A minibinder at the strands of a YdeI/OmpD-associated protein

The starting design is a 94-residue minibinder that lays its first and fourth helices against the strands and neighbouring loops of its target, a Bacteroidota protein of the bacteriocin-protection, YdeI or OmpD-associated family. The structures and all effects on binding come from computation rather than experiment.

Target sequence: MEVKDGRPAIYCKTRKEWRKWLNENCETEKSIWLILHKKNSTKACVSLIEATEEAVCFGWIDSLCKKRDEESYYLTFTLRNPKRSNWSDRNIERAERMIEQGLMTGHGLKFIEIAKEKGKWKET

Starting binder: GEPMTRERRILFLDYVQFAKENYIVRDPEVKKVKKKWIDEMLAATSAEEAQAILNKYKAILERDYPGNKDAEDLIFYFQYILYRVFGIGKEKFQ

In silico complex, binder last:
Amino acid sequence: MEVKDGRPAIYCKTRKEWRKWLNENCETEKSIWLILHKKNSTKACVSLIEATEEAVCFGWIDSLCKKRDEESYYLTFTLRNPKRSNWSDRNIERAERMIEQGLMTGHGLKFIEIAKEKGKWKET
Amino acid sequence: GEPMTRERRILFLDYVQFAKENYIVRDPEVKKVKKKWIDEMLAATSAEEAQAILNKYKAILERDYPGNKDAEDLIFYFQYILYRVFGIGKEKFQ
């Protein structure tokens, strides 16, 4: 298993593989390095767009980023902090699309409900 | 340039504050530069200002610490922030 700064880094060929990892680990882990490749890389990889969409479905968000090589980088995904987390219009729109498409999970809904209770969720 | 919208400023400050608190730089000289860079980014009010600050500190790090991996990682991370918040430099990440 690849390691970055003493922590595991995982590679997902598809959106489905990334969603599977989140589904199995989103409640027990607090962060992970996801290895992302650019679109014109020769390696199949979940896209950044897909990765951020799946993350919001499970209450996770992108954070730290480090270069890996000419065609790839590491991106940390972390569990949202329910007390301090802000919800940009972009993040709200993403979550709403995931609900509408049937992809949102109960894990992500918990964080949305907390945001609504704290007045951090802006209705459109 | 035009000031950031309130939405863009919230998102930008979230990324920069997270970097301040959680981005570990091991090289003590680069850590000093990171501190100054963070302070200026927290005060930035437009995409153009944020880009100018990135250009400034990128030039300083490349001049003073050529080939330093901590410096290269820090530059890359701020490029990611500008991409995520403003769409700048998407060719590095898509």

From helix 4, the binder's Phe76, Tyr77 and Tyr80 cover the target strand running from Asp62 to Lys67. The binder's Tyr15, Tyr80 and Arg84 converge on target Asp62. Helix 1 also follows the target's Asn86 and Ser88, while Phe93 in the binder's tail rests on target Tyr73. Each mutant is compared with the incumbent, the best design up to that point.

The change Y80E is predicted to bind far more loosely than the incumbent. The binder's tyrosine lies against target Cys65 and Leu75 and hydrogen-bonds to Asp62; with glutamate, no reliable binding arrangement emerges. Glutamate lacks the ring and would presumably bring a negative charge toward Asp62.

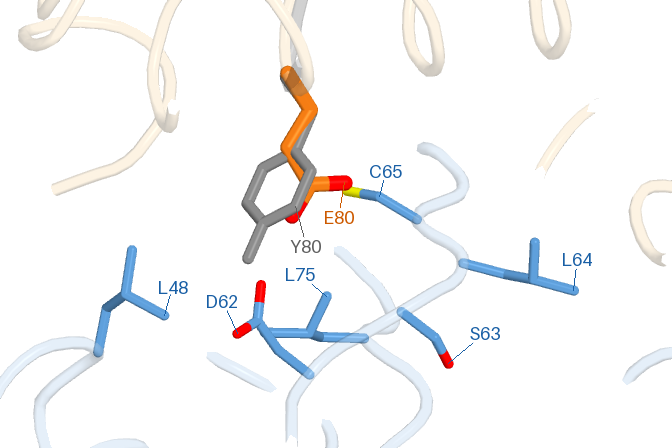
Y80E is overlaid on the incumbent's pose near target Asp62, Cys65 and Leu75, with the old side chain gray, the new one orange and target residues blue. Throughout, dashed lines are the polar contacts of just the one model drawn; the text goes by what most predictions agree on, which may be fewer bonds.

If L11V is made in helix 1, predicted binding stays about level. Leucine and valine both lean on target Ser88, so the shorter side chain appears sufficient. The incumbent is retained.

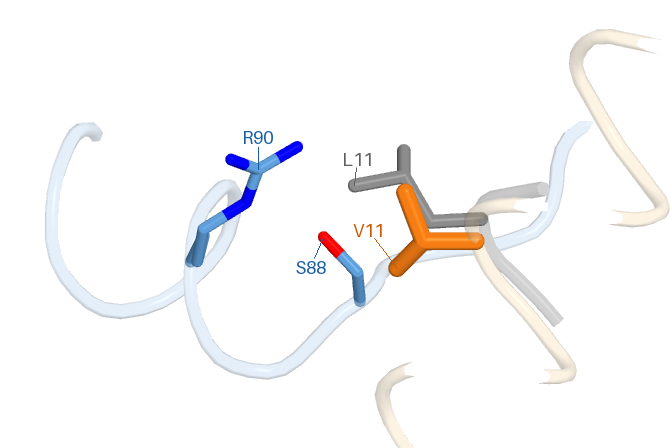
L11V is shown with target Ser88 and Arg90.

When F86L is introduced in helix 4, the modelled complex is weaker. Neither side chain keeps steady contact with the target. Elsewhere, binder Tyr77 leaves target Ser63 and binder Glu21 gains a salt bridge to target Arg84, shifts that do not clearly explain the loss.

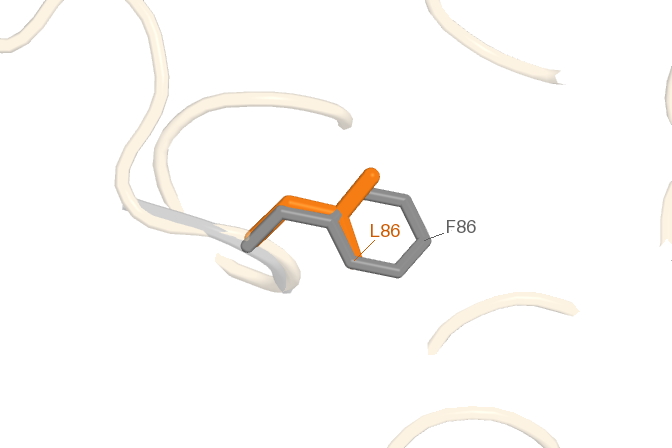
F86L is shown with no target residue near enough to draw.

The expectation for F76E with Y80V is much weaker binding. Binder Phe76 ordinarily spreads across target Cys65, Lys66, Lys67 and Tyr73. With that ring and Tyr80 both gone, the binder cannot be placed with confidence, and the two changes cannot be weighed separately.

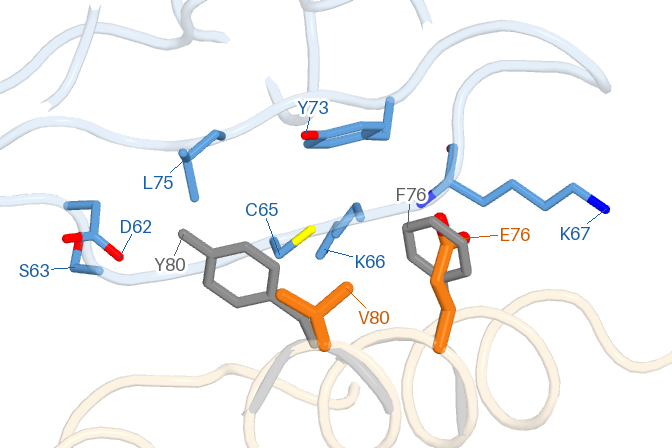
F76E and Y80V are overlaid on the incumbent's pose near target Asp62, Cys65, Lys66, Lys67 and Tyr73.

R84N is predicted to loosen the complex. The binder's arginine forms a salt bridge with target Asp62, despite lying near the positive Arg94. Asparagine hydrogen-bonds to target Asp62 and Arg90 and keeps the backbone bond to Arg90, but neutral hydrogen bonds seem a poor substitute for the charge pair.

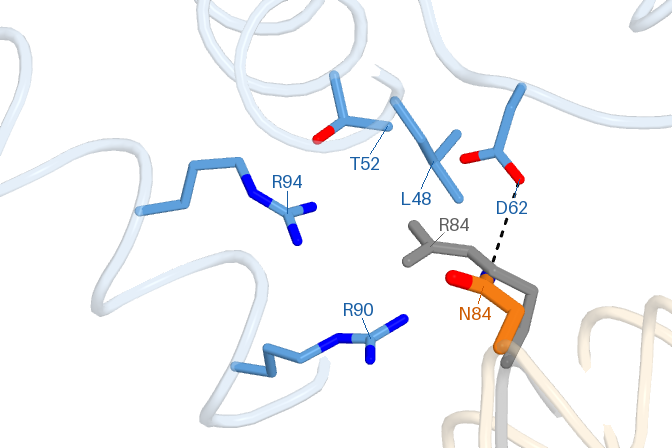
R84N is shown with target Asp62, Arg90 and Arg94.

If F76D and F93Q are made together, computed binding drops sharply. Both binder phenylalanines touch target Tyr73 in the incumbent, and the mutant finds no convincing pose. Aspartate might seem a natural partner for target Lys66 and Lys67, but lysines also offer long hydrocarbon stems, which a ring can cover.

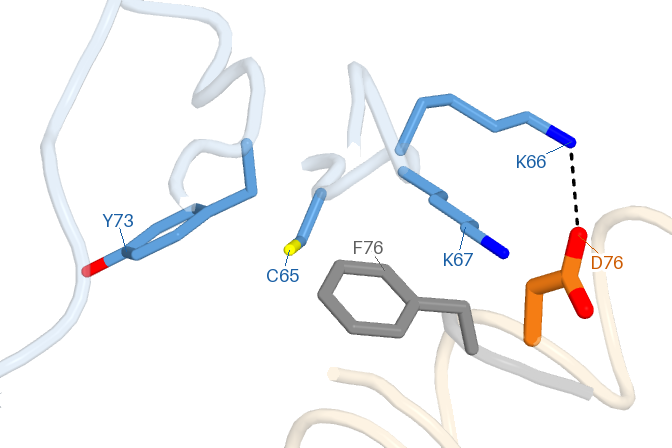
F76D is shown with target Cys65, Lys66, Lys67 and Tyr73.

When F76D is paired with F93V, the predicted complex is far weaker, and its geometry is again uncertain. A small hydrophobic residue in the tail brings no rescue. Suspicion falls on the shared aspartate, although both mutants also lose the ring of binder Phe93.

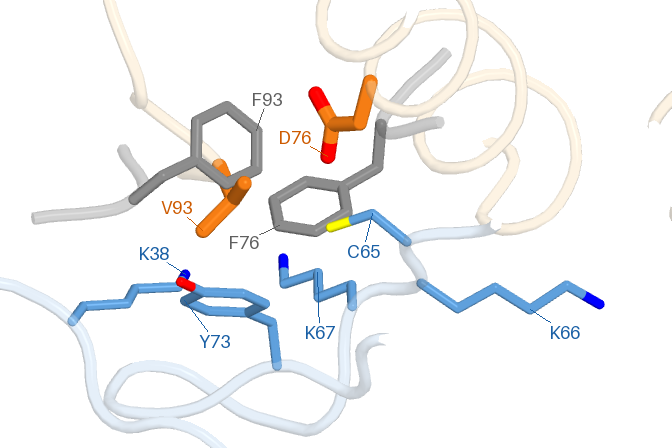
F76D and F93V are shown with target Lys38, Cys65, Lys66, Lys67 and Tyr73.

E7H with F93L is expected to weaken binding greatly. In helix 1, histidine removes a negative charge beside target Asp89, but trades the glutamate's hydrogen bonds to Ser88 and the Asp89 backbone for one to the Trp87 backbone. Binder Leu93 still touches target Tyr73 but loses its backbone hydrogen bond there. Either site could account for the decline.

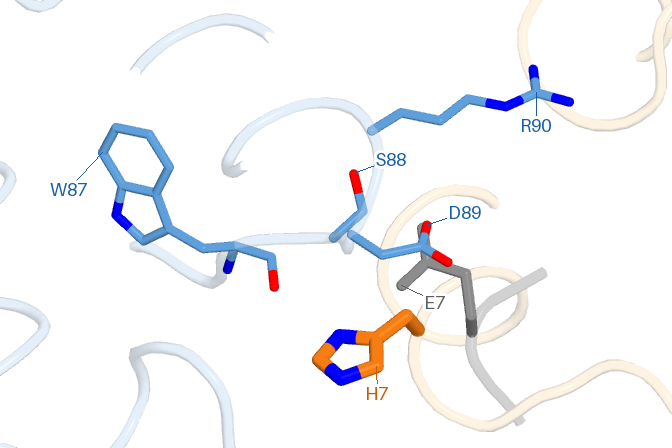
E7H is shown with target Trp87, Ser88, Asp89 and Arg90.

The pair R8S and Y83I comes out far looser in the prediction. Serine removes a positive charge near target Arg90, which in principle should help. Isoleucine, in helix 4, loses the tyrosine's contact with target Leu48, which binder Arg84 takes up, and binder Phe93 loses its backbone bond to target Tyr73. These losses may outweigh any electrostatic relief.

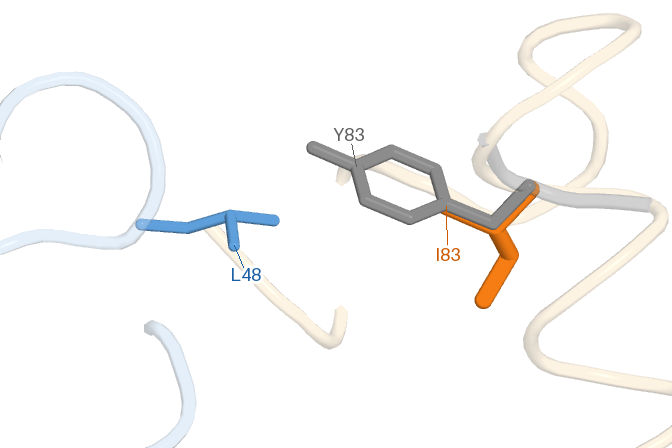
Y83I is shown with target Leu48.

If D14G is made in helix 1, modelled binding hardly moves, and the incumbent stays. The hydrogen bond to target Asn86 disappears, while binder Glu21 pairs with target Arg84. Either the lost bond is worth little or the new salt bridge offsets it.

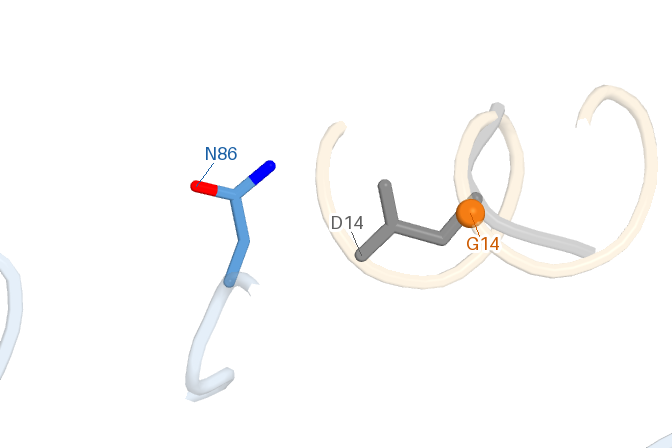
D14G is shown with target Asn86.

When L11M is introduced, predicted affinity is much the same, and the change is not kept. Methionine reaches target Arg90 as well as Ser88, to no evident benefit. Binder position 11 appears to accept hydrophobic side chains of several shapes.

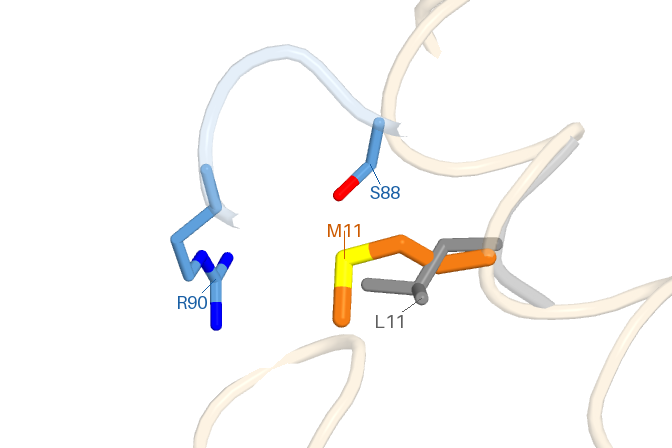
L11M is shown with target Ser88 and Arg90.

I24K with F76Y is expected to leave binding essentially unchanged, and neither is carried forward. Binder loop position 24 has no lasting target contact in either form. Tyrosine at 76 covers the same target residues as phenylalanine, suggesting that the aromatic ring is what matters. New contacts, including a salt bridge from binder Asp73 to target Lys66, bring no net advantage.

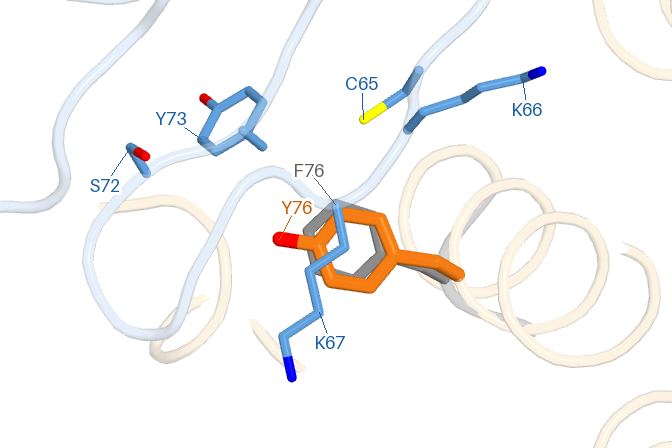
F76Y is shown with target Cys65, Lys66, Lys67 and Tyr73.

Y15F with Y23Q is predicted to be looser than the incumbent. Without its hydroxyl, binder residue 15 loses the hydrogen bond to target Asp62 and only grazes the strand. Glutamine at loop position 23 stays on target Leu64 but lets go of Lys66. Both losses are plausible contributors.

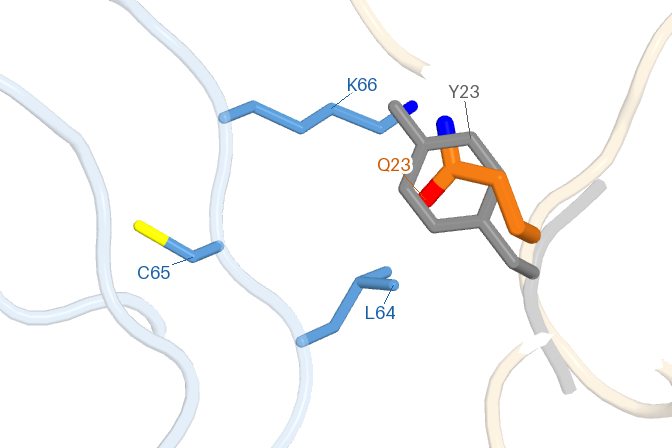
Y23Q is shown with target Leu64, Cys65 and Lys66.

If Y80M is made, computed binding falls steeply. Methionine touches target Cys65 and Tyr73 but gives up Leu75 and the hydrogen bond to Asp62, and binder Tyr15 loses its own bond to that aspartate. Hydrophobic bulk alone seems inadequate here, perhaps because the tyrosine helps organize the polar groups around Asp62.

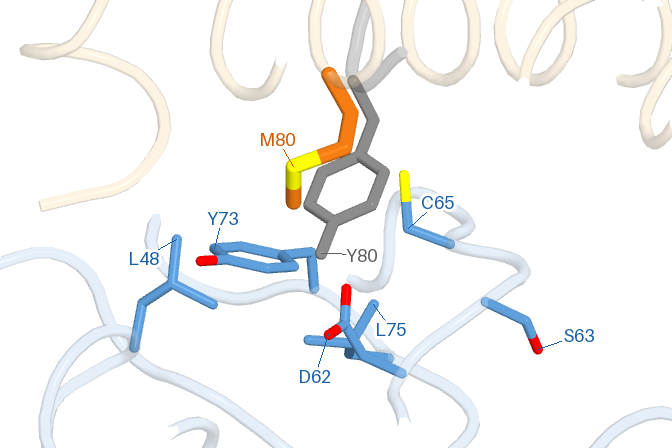
Y80M is shown with target Asp62, Cys65, Tyr73 and Leu75.

When R84Q and E91W are introduced together, the modelled complex is much weaker. Glutamine keeps the backbone bond to target Arg90 but forfeits the Asp62 salt bridge. Binder residue 91, which only brushed target Lys38, now lies on Cys65 and Tyr73, and binder Phe93 shifts its backbone bond from target Tyr73 to Lys39. The lost charge echoes R84N, though the rearranged tail may add to the cost.

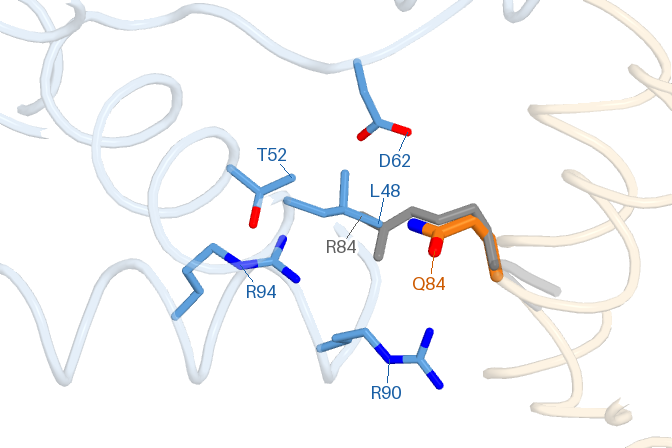
R84Q is shown with target Leu48, Asp62, Arg90 and Arg94.

F18D is expected to strengthen binding, and this mutant becomes the incumbent. In helix 1, a phenylalanine resting on target Ser63 and Leu64 gives way to an aspartate that hydrogen-bonds to Ser63. Binder Arg84 also settles against target Leu48. This patch apparently prefers a polar partner, and the target's own Arg84 nearby may favor an acid.

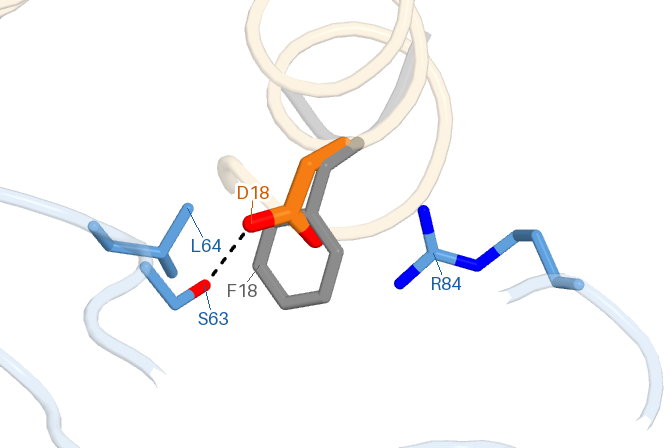
F18D is shown with target Ser63, Leu64 and Arg84.

Adding R8V and Y77H gives a complex predicted to be tighter than the F18D incumbent, and both changes are kept. Valine removes the like charge beside target Arg90 and scarcely touches it, while binder Leu11 gains contact with that arginine. Histidine stays against target Leu64 and exchanges the tyrosine's packing on Ser63 and Cys65 for a hydrogen bond to the Cys65 backbone. Reduced repulsion, the new bond or both may be responsible.

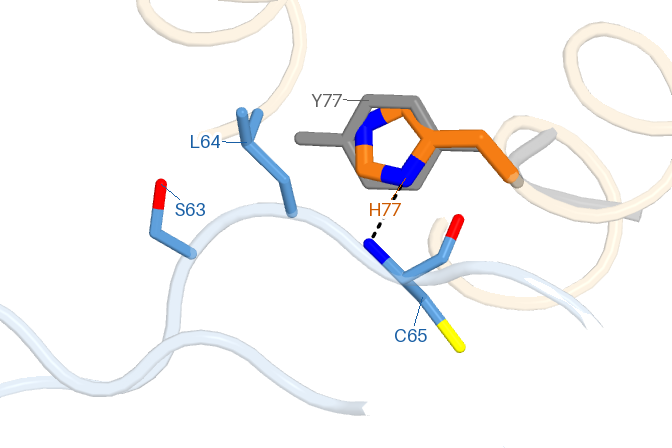
Y77H is shown with target Ser63, Leu64 and Cys65.

If Y80V is made in this incumbent, predicted binding goes down a long way. Valine retains contact with target Cys65 but loses both Leu75 and the bond to Asp62. New contacts elsewhere, such as binder Asp73 bonding to the backbone of target Lys67, evidently do not compensate.

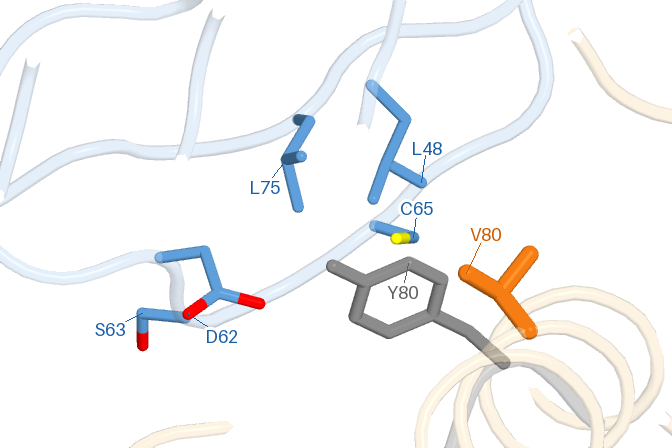
Y80V is shown with target Asp62, Cys65 and Leu75.

The best design of the series carries R8V, F18D and Y77H. Its interface is modelled with confidence, and it is predicted to bind far better than the starting design.

Final binder: GEPMTREVRILFLDYVQDAKENYIVRDPEVKKVKKKWIDEMLAATSAEEAQAILNKYKAILERDYPGNKDAEDLIFHFQYILYRVFGIGKEKFQ

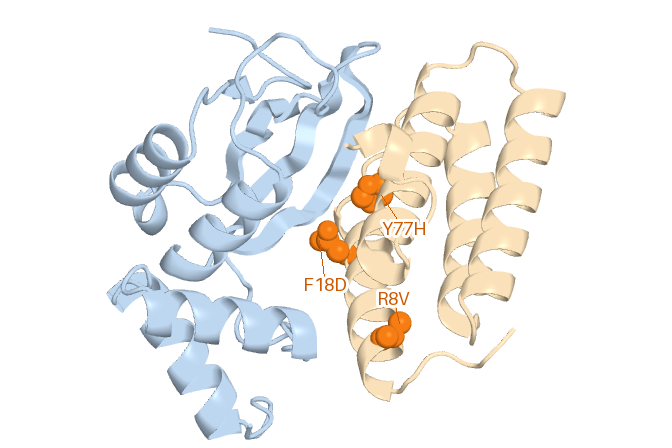
The whole final complex is shown with the target pale blue, the binder pale orange and the side chains that differ from the start as orange spheres.

The predictions favor a binder built around target Asp62 and the strand that follows it. Binder position 80 calls for tyrosine, which supplies both a ring and a hydroxyl, and position 84 for the positive charge of arginine. Paired changes suggest, less directly, keeping an aromatic ring at 76, tyrosines at 15 and 23, and Phe93 against target Tyr73.

Around that core, the predictions favor aspartate at binder position 18 and the combination of valine at 8 with histidine at 77. Position 11 tolerates several hydrophobic residues, and 14 can lose its side chain. The changes to avoid are acidic or aliphatic replacements for Tyr80, neutral amides at 84 and probably acids at 76. Trimming Phe86 to leucine is also disfavored, even though it has no steady contact with the target.